# Tuning a nanobody against an AsnC/Lrp domain protein

The target is a transcription regulator AsnC/Lrp ligand binding domain-containing protein from unclassified Candidatus Altiarchaeales.

Target sequence: MAKAYLEIDVIAGKEKEVRDALMEINGVKSANLISGQHDVLAVVKGESYEAISESVLGEIGMVKGIKKTTTNFVFD

Starting nanobody: QVQLVESGGGSVQAGGSLRLSCAASGNIDIISLMGWFRQGPGKEREGVASIRISSGSTYYTDSVKGRFTISQDNAKNTIYLQMNSLKPEDTAMYFCAGVRKSDGYGLPIGNVSYWGRGTQVTVSS

Predicted structure:
Amino acid sequence: MAKAYLEIDVIAGKEKEVRDALMEINGVKSANLISGQHDVLAVVKGESYEAISESVLGEIGMVKGIKKTTTNFVFD
Amino acid sequence: QVQLVESGGGSVQAGGSLRLSCAASGNIDIISLMGWFRQGPGKEREGVASIRISSGSTYYTDSVKGRFTISQDNAKNTIYLQMNSLKPEDTAMYFCAGVRKSDGYGLPIGNVSYWGRGTQVTVSS
């Protein structure tokens, strides 16, 4: 089971909408509003890093209100 | 350097169809994902559809699912957007977008590395 952390920048005022939309996506295990440099942190899991990239990140990329994502694959 | 050139825009009646093309040239081996954005009058640019070049996997915004189909011709380095059952709300400038392998894994606007100049689609009622 592979895992990644997504640091997500959103359009101002869309934080809760994006968080809620992310939680509807299969493979997104959690999504939380955070302080600091980014707006939302999501934890995603899949059978492999390729599976995460192919299905989960592809679906996340179409969520309205997201400005940018930064993917951090977890290797331990 | 990568160039993206769109074509196929135009005016149609509601219910009609159009097919957009985007030809990529230059150092295209660095592109992992391509897709389409659109920007209607007074609106922000929004993602419409994307395709992962390596696998052909496709993704769509909800408002176009079942009506639009993104595809690729890997021999010609070209993607297409087949737009069926067009509605007046589909009226927009449509932009081709490319994402470098190093810049991300999806099509959020801030992850886009290369933009085309756009092609206008106008749907009248």

The site on the target spans a helical stretch from S53 to M62, loop residues I11, K64 and I66, and strand residues K67, K68, T69, T71 and F73. At the start, the nanobody's CDR2 meets the helix, CDR3 reaches from helix to strand, and framework E46 forms a salt bridge with target K64.

All structures and binding outcomes here are computed predictions, not measurements. Numbering is sequential along each chain, and mutations are always in the binder.

## 1. Y105G and L107F

Binder Y105 rests against target L57, T71 and F73, while L107 grazes target G61. What happens when one position loses a ring and the other gains one? The mutant is predicted to bind more weakly than the start. F107 contacts target G61 and the G105 backbone hydrogen-bonds to target T69, probably too little to replace the tyrosine's packing.

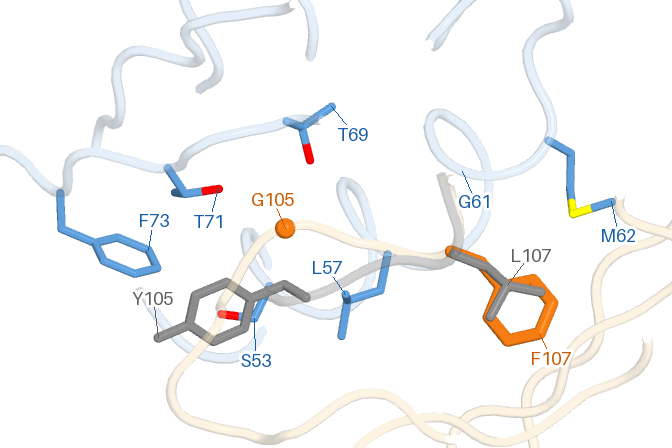
Y105G and L107F near target L57, G61 and F73, with old side chains gray, new ones orange and target residues blue. In every panel, a dashed line is a polar contact in that particular model; the description keeps to bonds found in a majority of the models.

## 2. R52L and Y59F

Binder R52 bonds to the target's S53 backbone and pairs with its E54. Y59 bonds to that glutamate's backbone and lies along the helix. How do nonpolar replacements fare? They are predicted to boost binding, and become the running best. L52 leans on target E54, and F59 covers target S55, G58, E59 and M62. Binder L107 also gains contact with M62, so better packing may outweigh several lost hydrogen bonds.

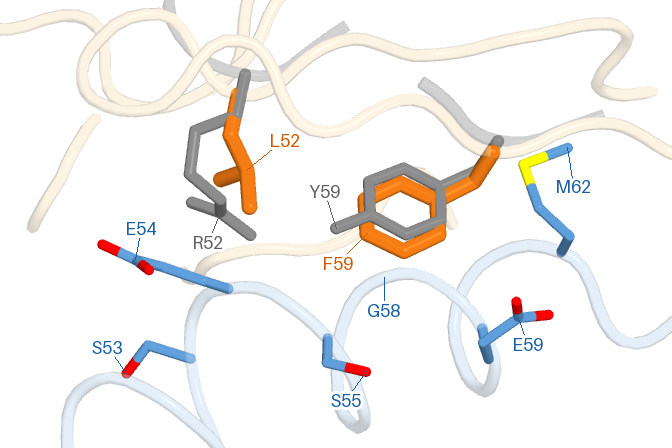
R52L and Y59F beside target E54, G58 and M62.

## 3. L52M and F59N

Binder L52 touches target E54, and F59 spans the helix. What about methionine and a small amide? The calculation disfavors them. M52 keeps its contact, but N59 reaches only target G58, which suggests that helix coverage matters.

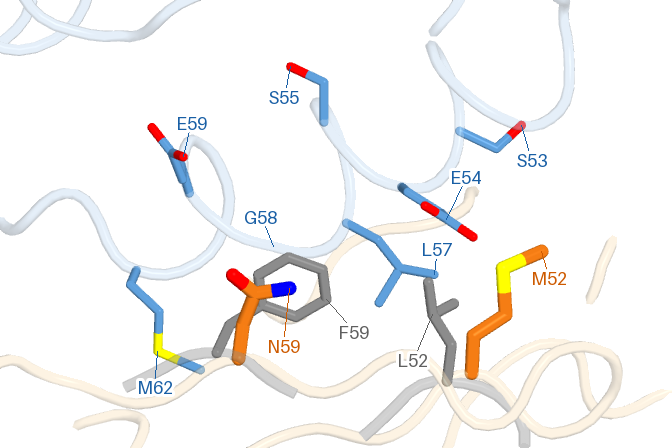
L52M and F59N beside target E54 and G58.

## 4. F59Y and N111L

Binder F59 lies on the helix, while N111 touches target K68 and bonds to the T69 backbone. What if the ring regains its hydroxyl and the amide becomes leucine? This mutant is far inferior by the score, with no reliable pose. Leucine's side chain cannot hydrogen-bond, but either mutation could be responsible.

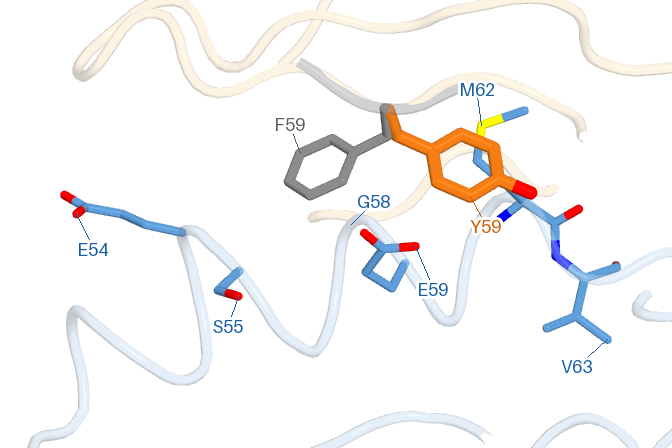
F59Y laid onto the earlier design's pose, near target G58 and M62.

## 5. F59Y and Y105G

Binder Y105 now touches target S53 and L57. What follows from removing its ring while adding a hydroxyl to helix-bound F59? Predicted binding is much weaker. Y59 bonds to the backbone of target E54 and S55, but both it and L107 lose target M62. G105 only brushes target T69. Lost packing seems to outweigh the new bonds.

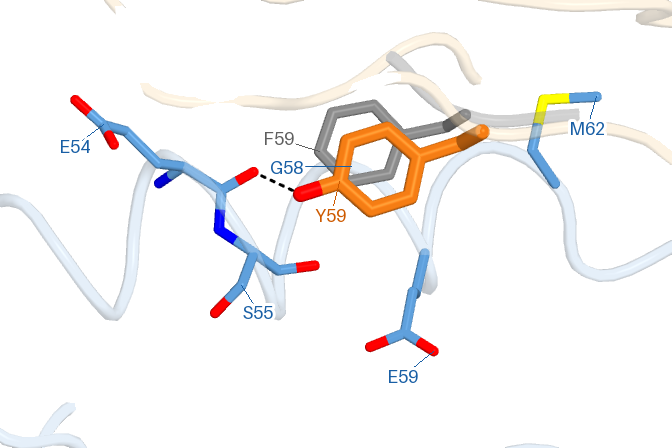
F59Y with target E54, S55 and M62.

## 6. S50D and L107I

Binder S50 skims target M62, and L107 sits against it. Would aspartate and isoleucine suit this spot? The calculation strongly disfavors the pair. D50 presses on the methionine while I107 hardly reaches it, plausibly a poor trade of nonpolar contact for charge.

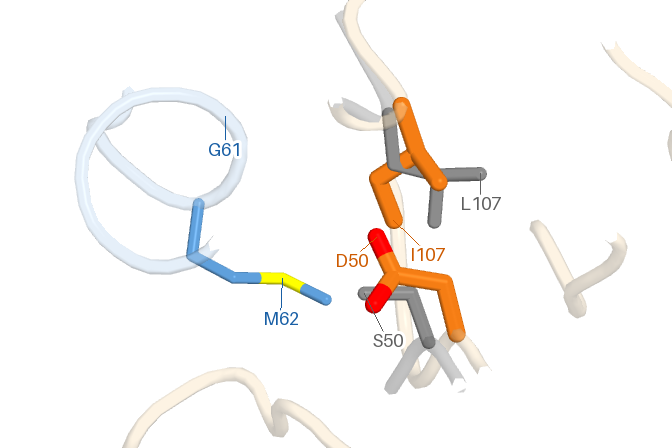
S50D and L107I around target G61 and M62.

## 7. S55N and F59L

Binder S55 touches target E54, near the helix patch under F59. How do asparagine and leucine compare? They are predicted to diminish binding sharply. No dependable pose emerges, so contacts cannot explain why.

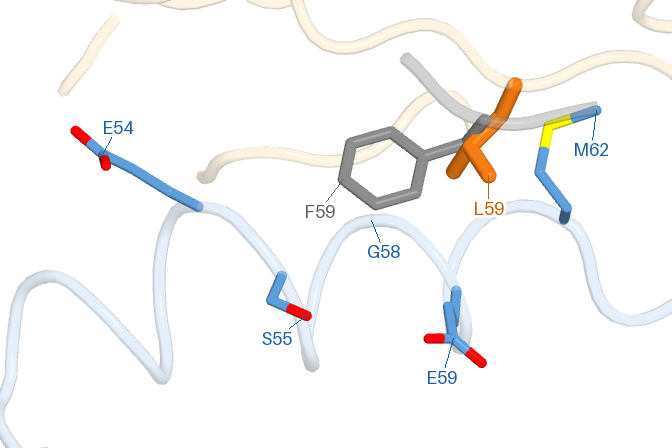
F59L near target S55, G58 and M62.

## 8. P108A

Binder P108 nestles against target G61 and I66. What does alanine do here? It is superior by the score and is carried forward. A108 makes only light contacts, while binder I109 regains packing against target K67. Removing proline's constraint may let CDR3 settle along the strand.

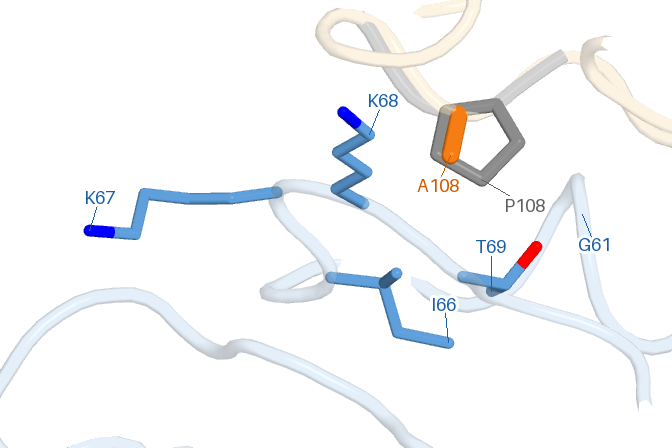
P108A among target G61, I66 and K67.

## 9. L52R and S57N

Binder L52 touches target E54, and S57 now bonds to that residue's backbone. What if arginine returns, alongside an asparagine? The mutant is predicted to bind more tightly and becomes the running best. R52 again bonds to the target's S53 backbone, and N57 keeps the serine's bond. Binder S55 regains its bond to E54, and Y105 recovers target T71 and F73. Polar partners may suit this acidic spot, hinting that F59 drove the earlier gain.

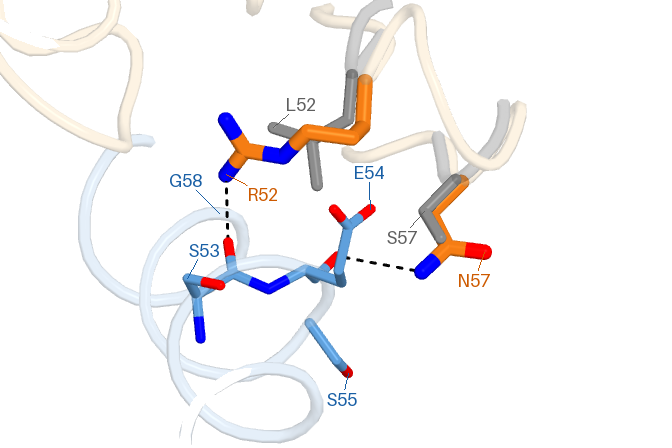
L52R and S57N beside target S53 and E54.

## 10. I30S and S54P

Binder I30, in CDR1, has no lasting target contact, while S54 hydrogen-bonds to target E54. Where do serine and proline lead? The calculation favors them, and both join the running best. Neither steadily touches the target, so contacts do not explain the gain, though proline might stiffen CDR2.

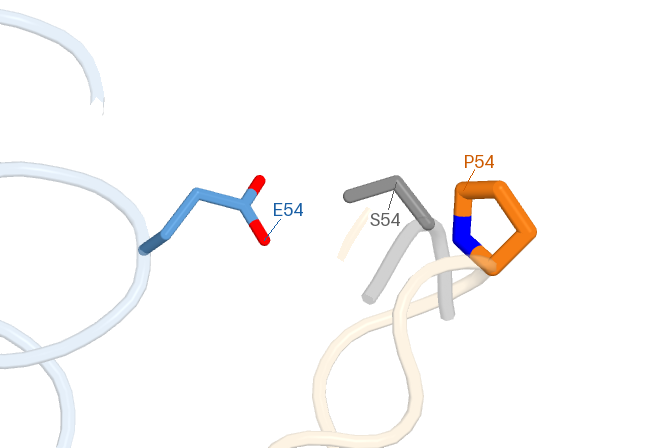
S54P near target E54.

## 11. F59E and L107V

Binder F59 and L107 both touch target M62. What about an acid and a shorter branch? Binding is predicted to be far weaker. Both lose the methionine, with V107 shifting to target L57 and G61. The new glutamate also sits near target E59, where repulsion is likely.

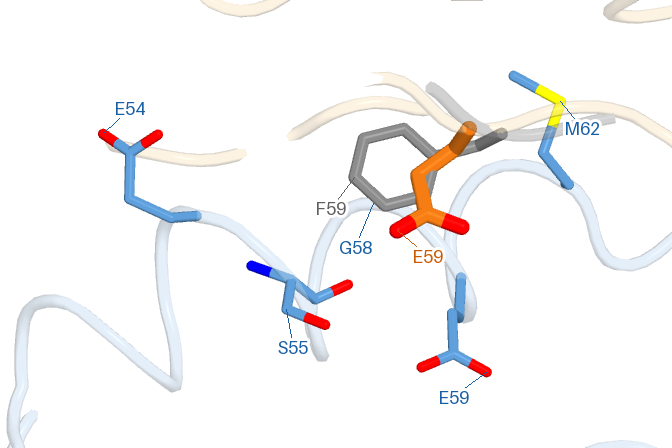
F59E beside target G58, E59 and M62.

## 12. F59I and N111E

Binder F59 covers the helix, and N111 holds target K68 and T69. How do isoleucine and glutamate fare? They are markedly inferior by the score. E111 preserves the hydrogen bonds, but I59 loses target S55 and M62, and the salt bridge to target K64 disappears. Either loss could contribute.

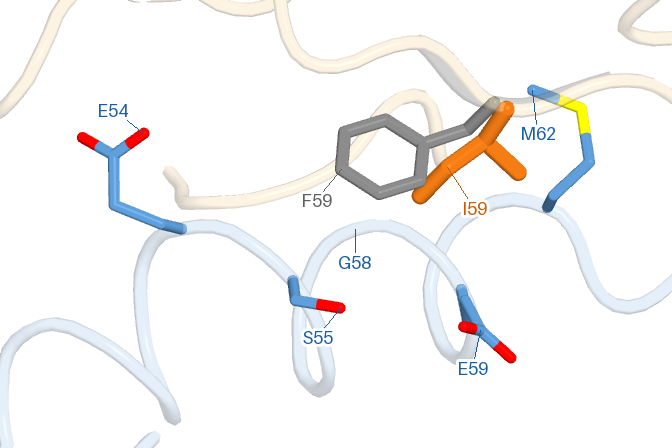
F59I with target S55, G58 and M62.

## 13. Y105V and G110Q

Binder Y105 spans target S53, L57, T71 and F73, while G110 pairs backbones with target K67. What if the first shrinks and the second grows? The mutant is heavily disfavored by the calculation. Q110 keeps the pairing and adds packing, but V105 retains only target L57, probably lacking the reach to bridge helix and strand.

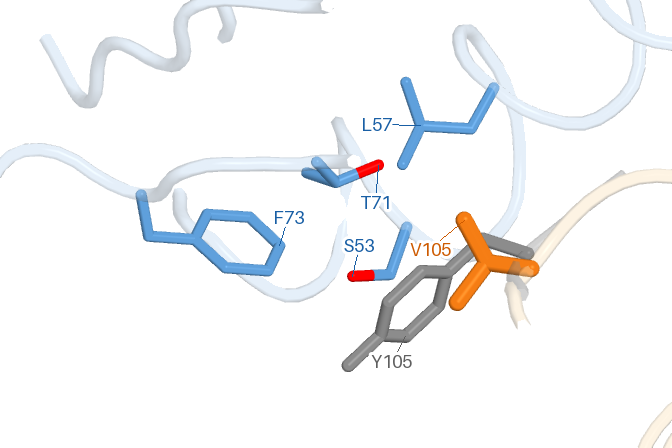
Y105V facing target L57, T71 and F73.

## 14. F59V and Y105V

Binder F59 lies on the helix, and Y105 links helix to strand. What happens with valine at both? Predicted binding falls steeply. V59 loses target S55, and V105 merely grazes target L57 and T71, consistent with both sites preferring broad side chains.

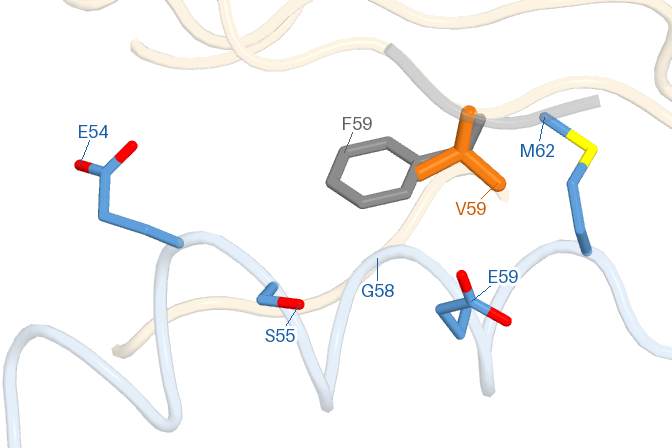
F59V near target S55, E59 and M62.

## 15. S55A and F59M

Binder S55 hydrogen-bonds to target E54, beside the patch under F59. How do alanine and methionine compare? The mutant is far inferior by the score. A55 cannot make that bond, binder N57 loses its own, and M59 misses target S55. The CDR2 grip probably loosens in both places.

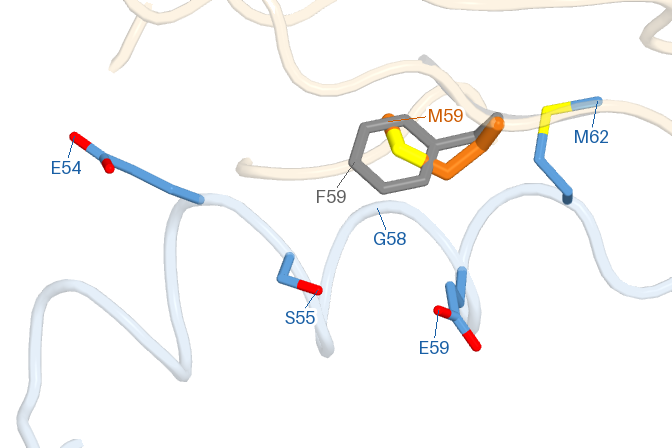
F59M beside target E54, S55 and M62.

## 16. F59Y and A108D

Binder F59 rests on the helix, and A108 lightly touches target G61 and I66 through T69. What does added polarity at both do? The calculation strongly disfavors it. With no trustworthy pose, the cause remains open.

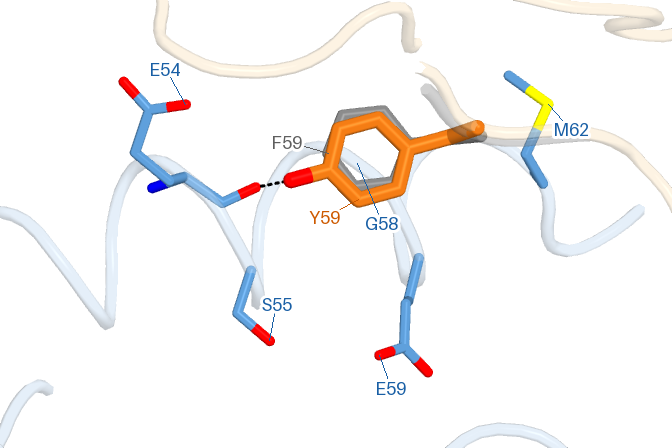
F59Y near target G58, E59 and M62.

## 17. S50W and A108E

Binder S50 only brushes target M62, as A108 does target I66. What if both grow? The pair is predicted to diminish binding greatly. W50 meets target G58 and M62, and E108 bonds to target T69. Meanwhile, binder L107 loses M62 and N111 loses a bond to T69, suggesting that the newcomers displace useful contacts.

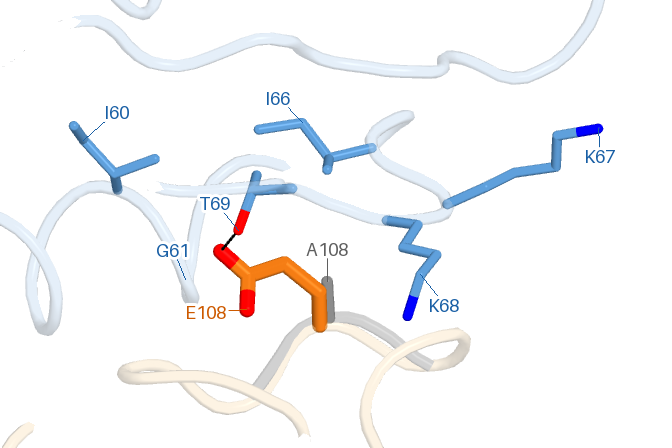
A108E among target G61, I66 and T69.

## 18. R52Y and A108Y

Binder R52 engages target S53 and E54, while A108 sits lightly between helix and strand. How do two tyrosines fare? They are much inferior by the score. Y52 trades the S53 bond for one to target E50, and Y108 contacts target I60, G61, I66 and T69. Binder N57 also loses its bond to the target backbone, so weaker anchoring or crowding may be responsible.

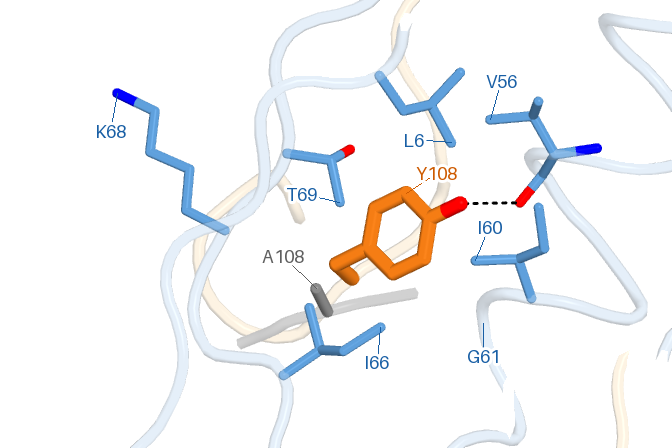
A108Y among target I60, G61, I66 and T69.

## 19. F59L

Binder F59 touches target S55, G58, E59 and M62. What does leucine do on its own? It is predicted to bind more weakly. L59 loses target S55, and a new backbone bond between binder A108 and target G61 apparently cannot compensate. A flat ring probably fits better over the helix's glycine.

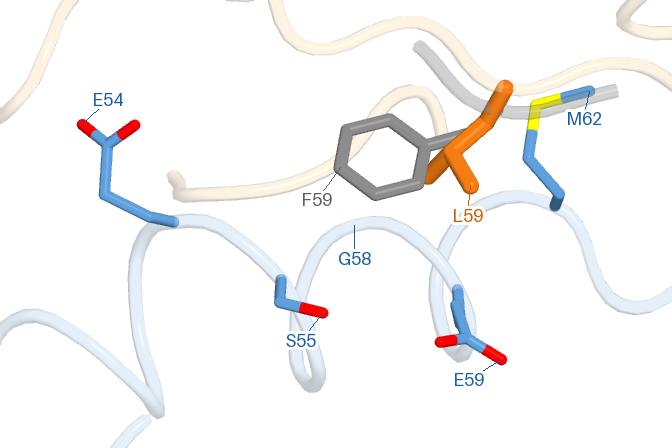
F59L against target S55, G58, E59 and M62.

## What this target wants

The best design overall is mutant 10, far superior to the start by the score. It carries I30S, S54P, S57N, Y59F and P108A.

Final nanobody: QVQLVESGGGSVQAGGSLRLSCAASGNIDSISLMGWFRQGPGKEREGVASIRIPSGNTFYTDSVKGRFTISQDNAKNTIYLQMNSLKPEDTAMYFCAGVRKSDGYGLAIGNVSYWGRGTQVTVSS

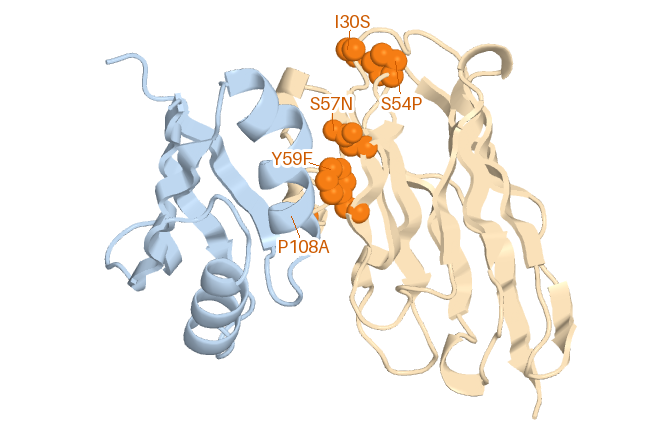
The final complex, with the target pale blue, the binder pale orange and side chains that differ from the start as orange spheres.

The predictions favor two aromatic anchors on the binder: F59 over target G58 and its neighbors, and Y105 across target L57, T71 and F73. Around target S53 and E54, they favor hydrogen bonds from binder R52, S55 and N57.

In CDR3, the preferred arrangement has nonpolar L107 against target M62, a small alanine at 108, and I109, G110 and N111 following target K67 through T69 with packing and backbone bonds. Binder E46 keeps its salt bridge to target K64.

The calculations argue against replacing F59, shrinking Y105 or putting bulky or acidic side chains at binder positions 50 and 108. Most of that evidence comes from paired mutations, and only P108A and F59L isolate a single position.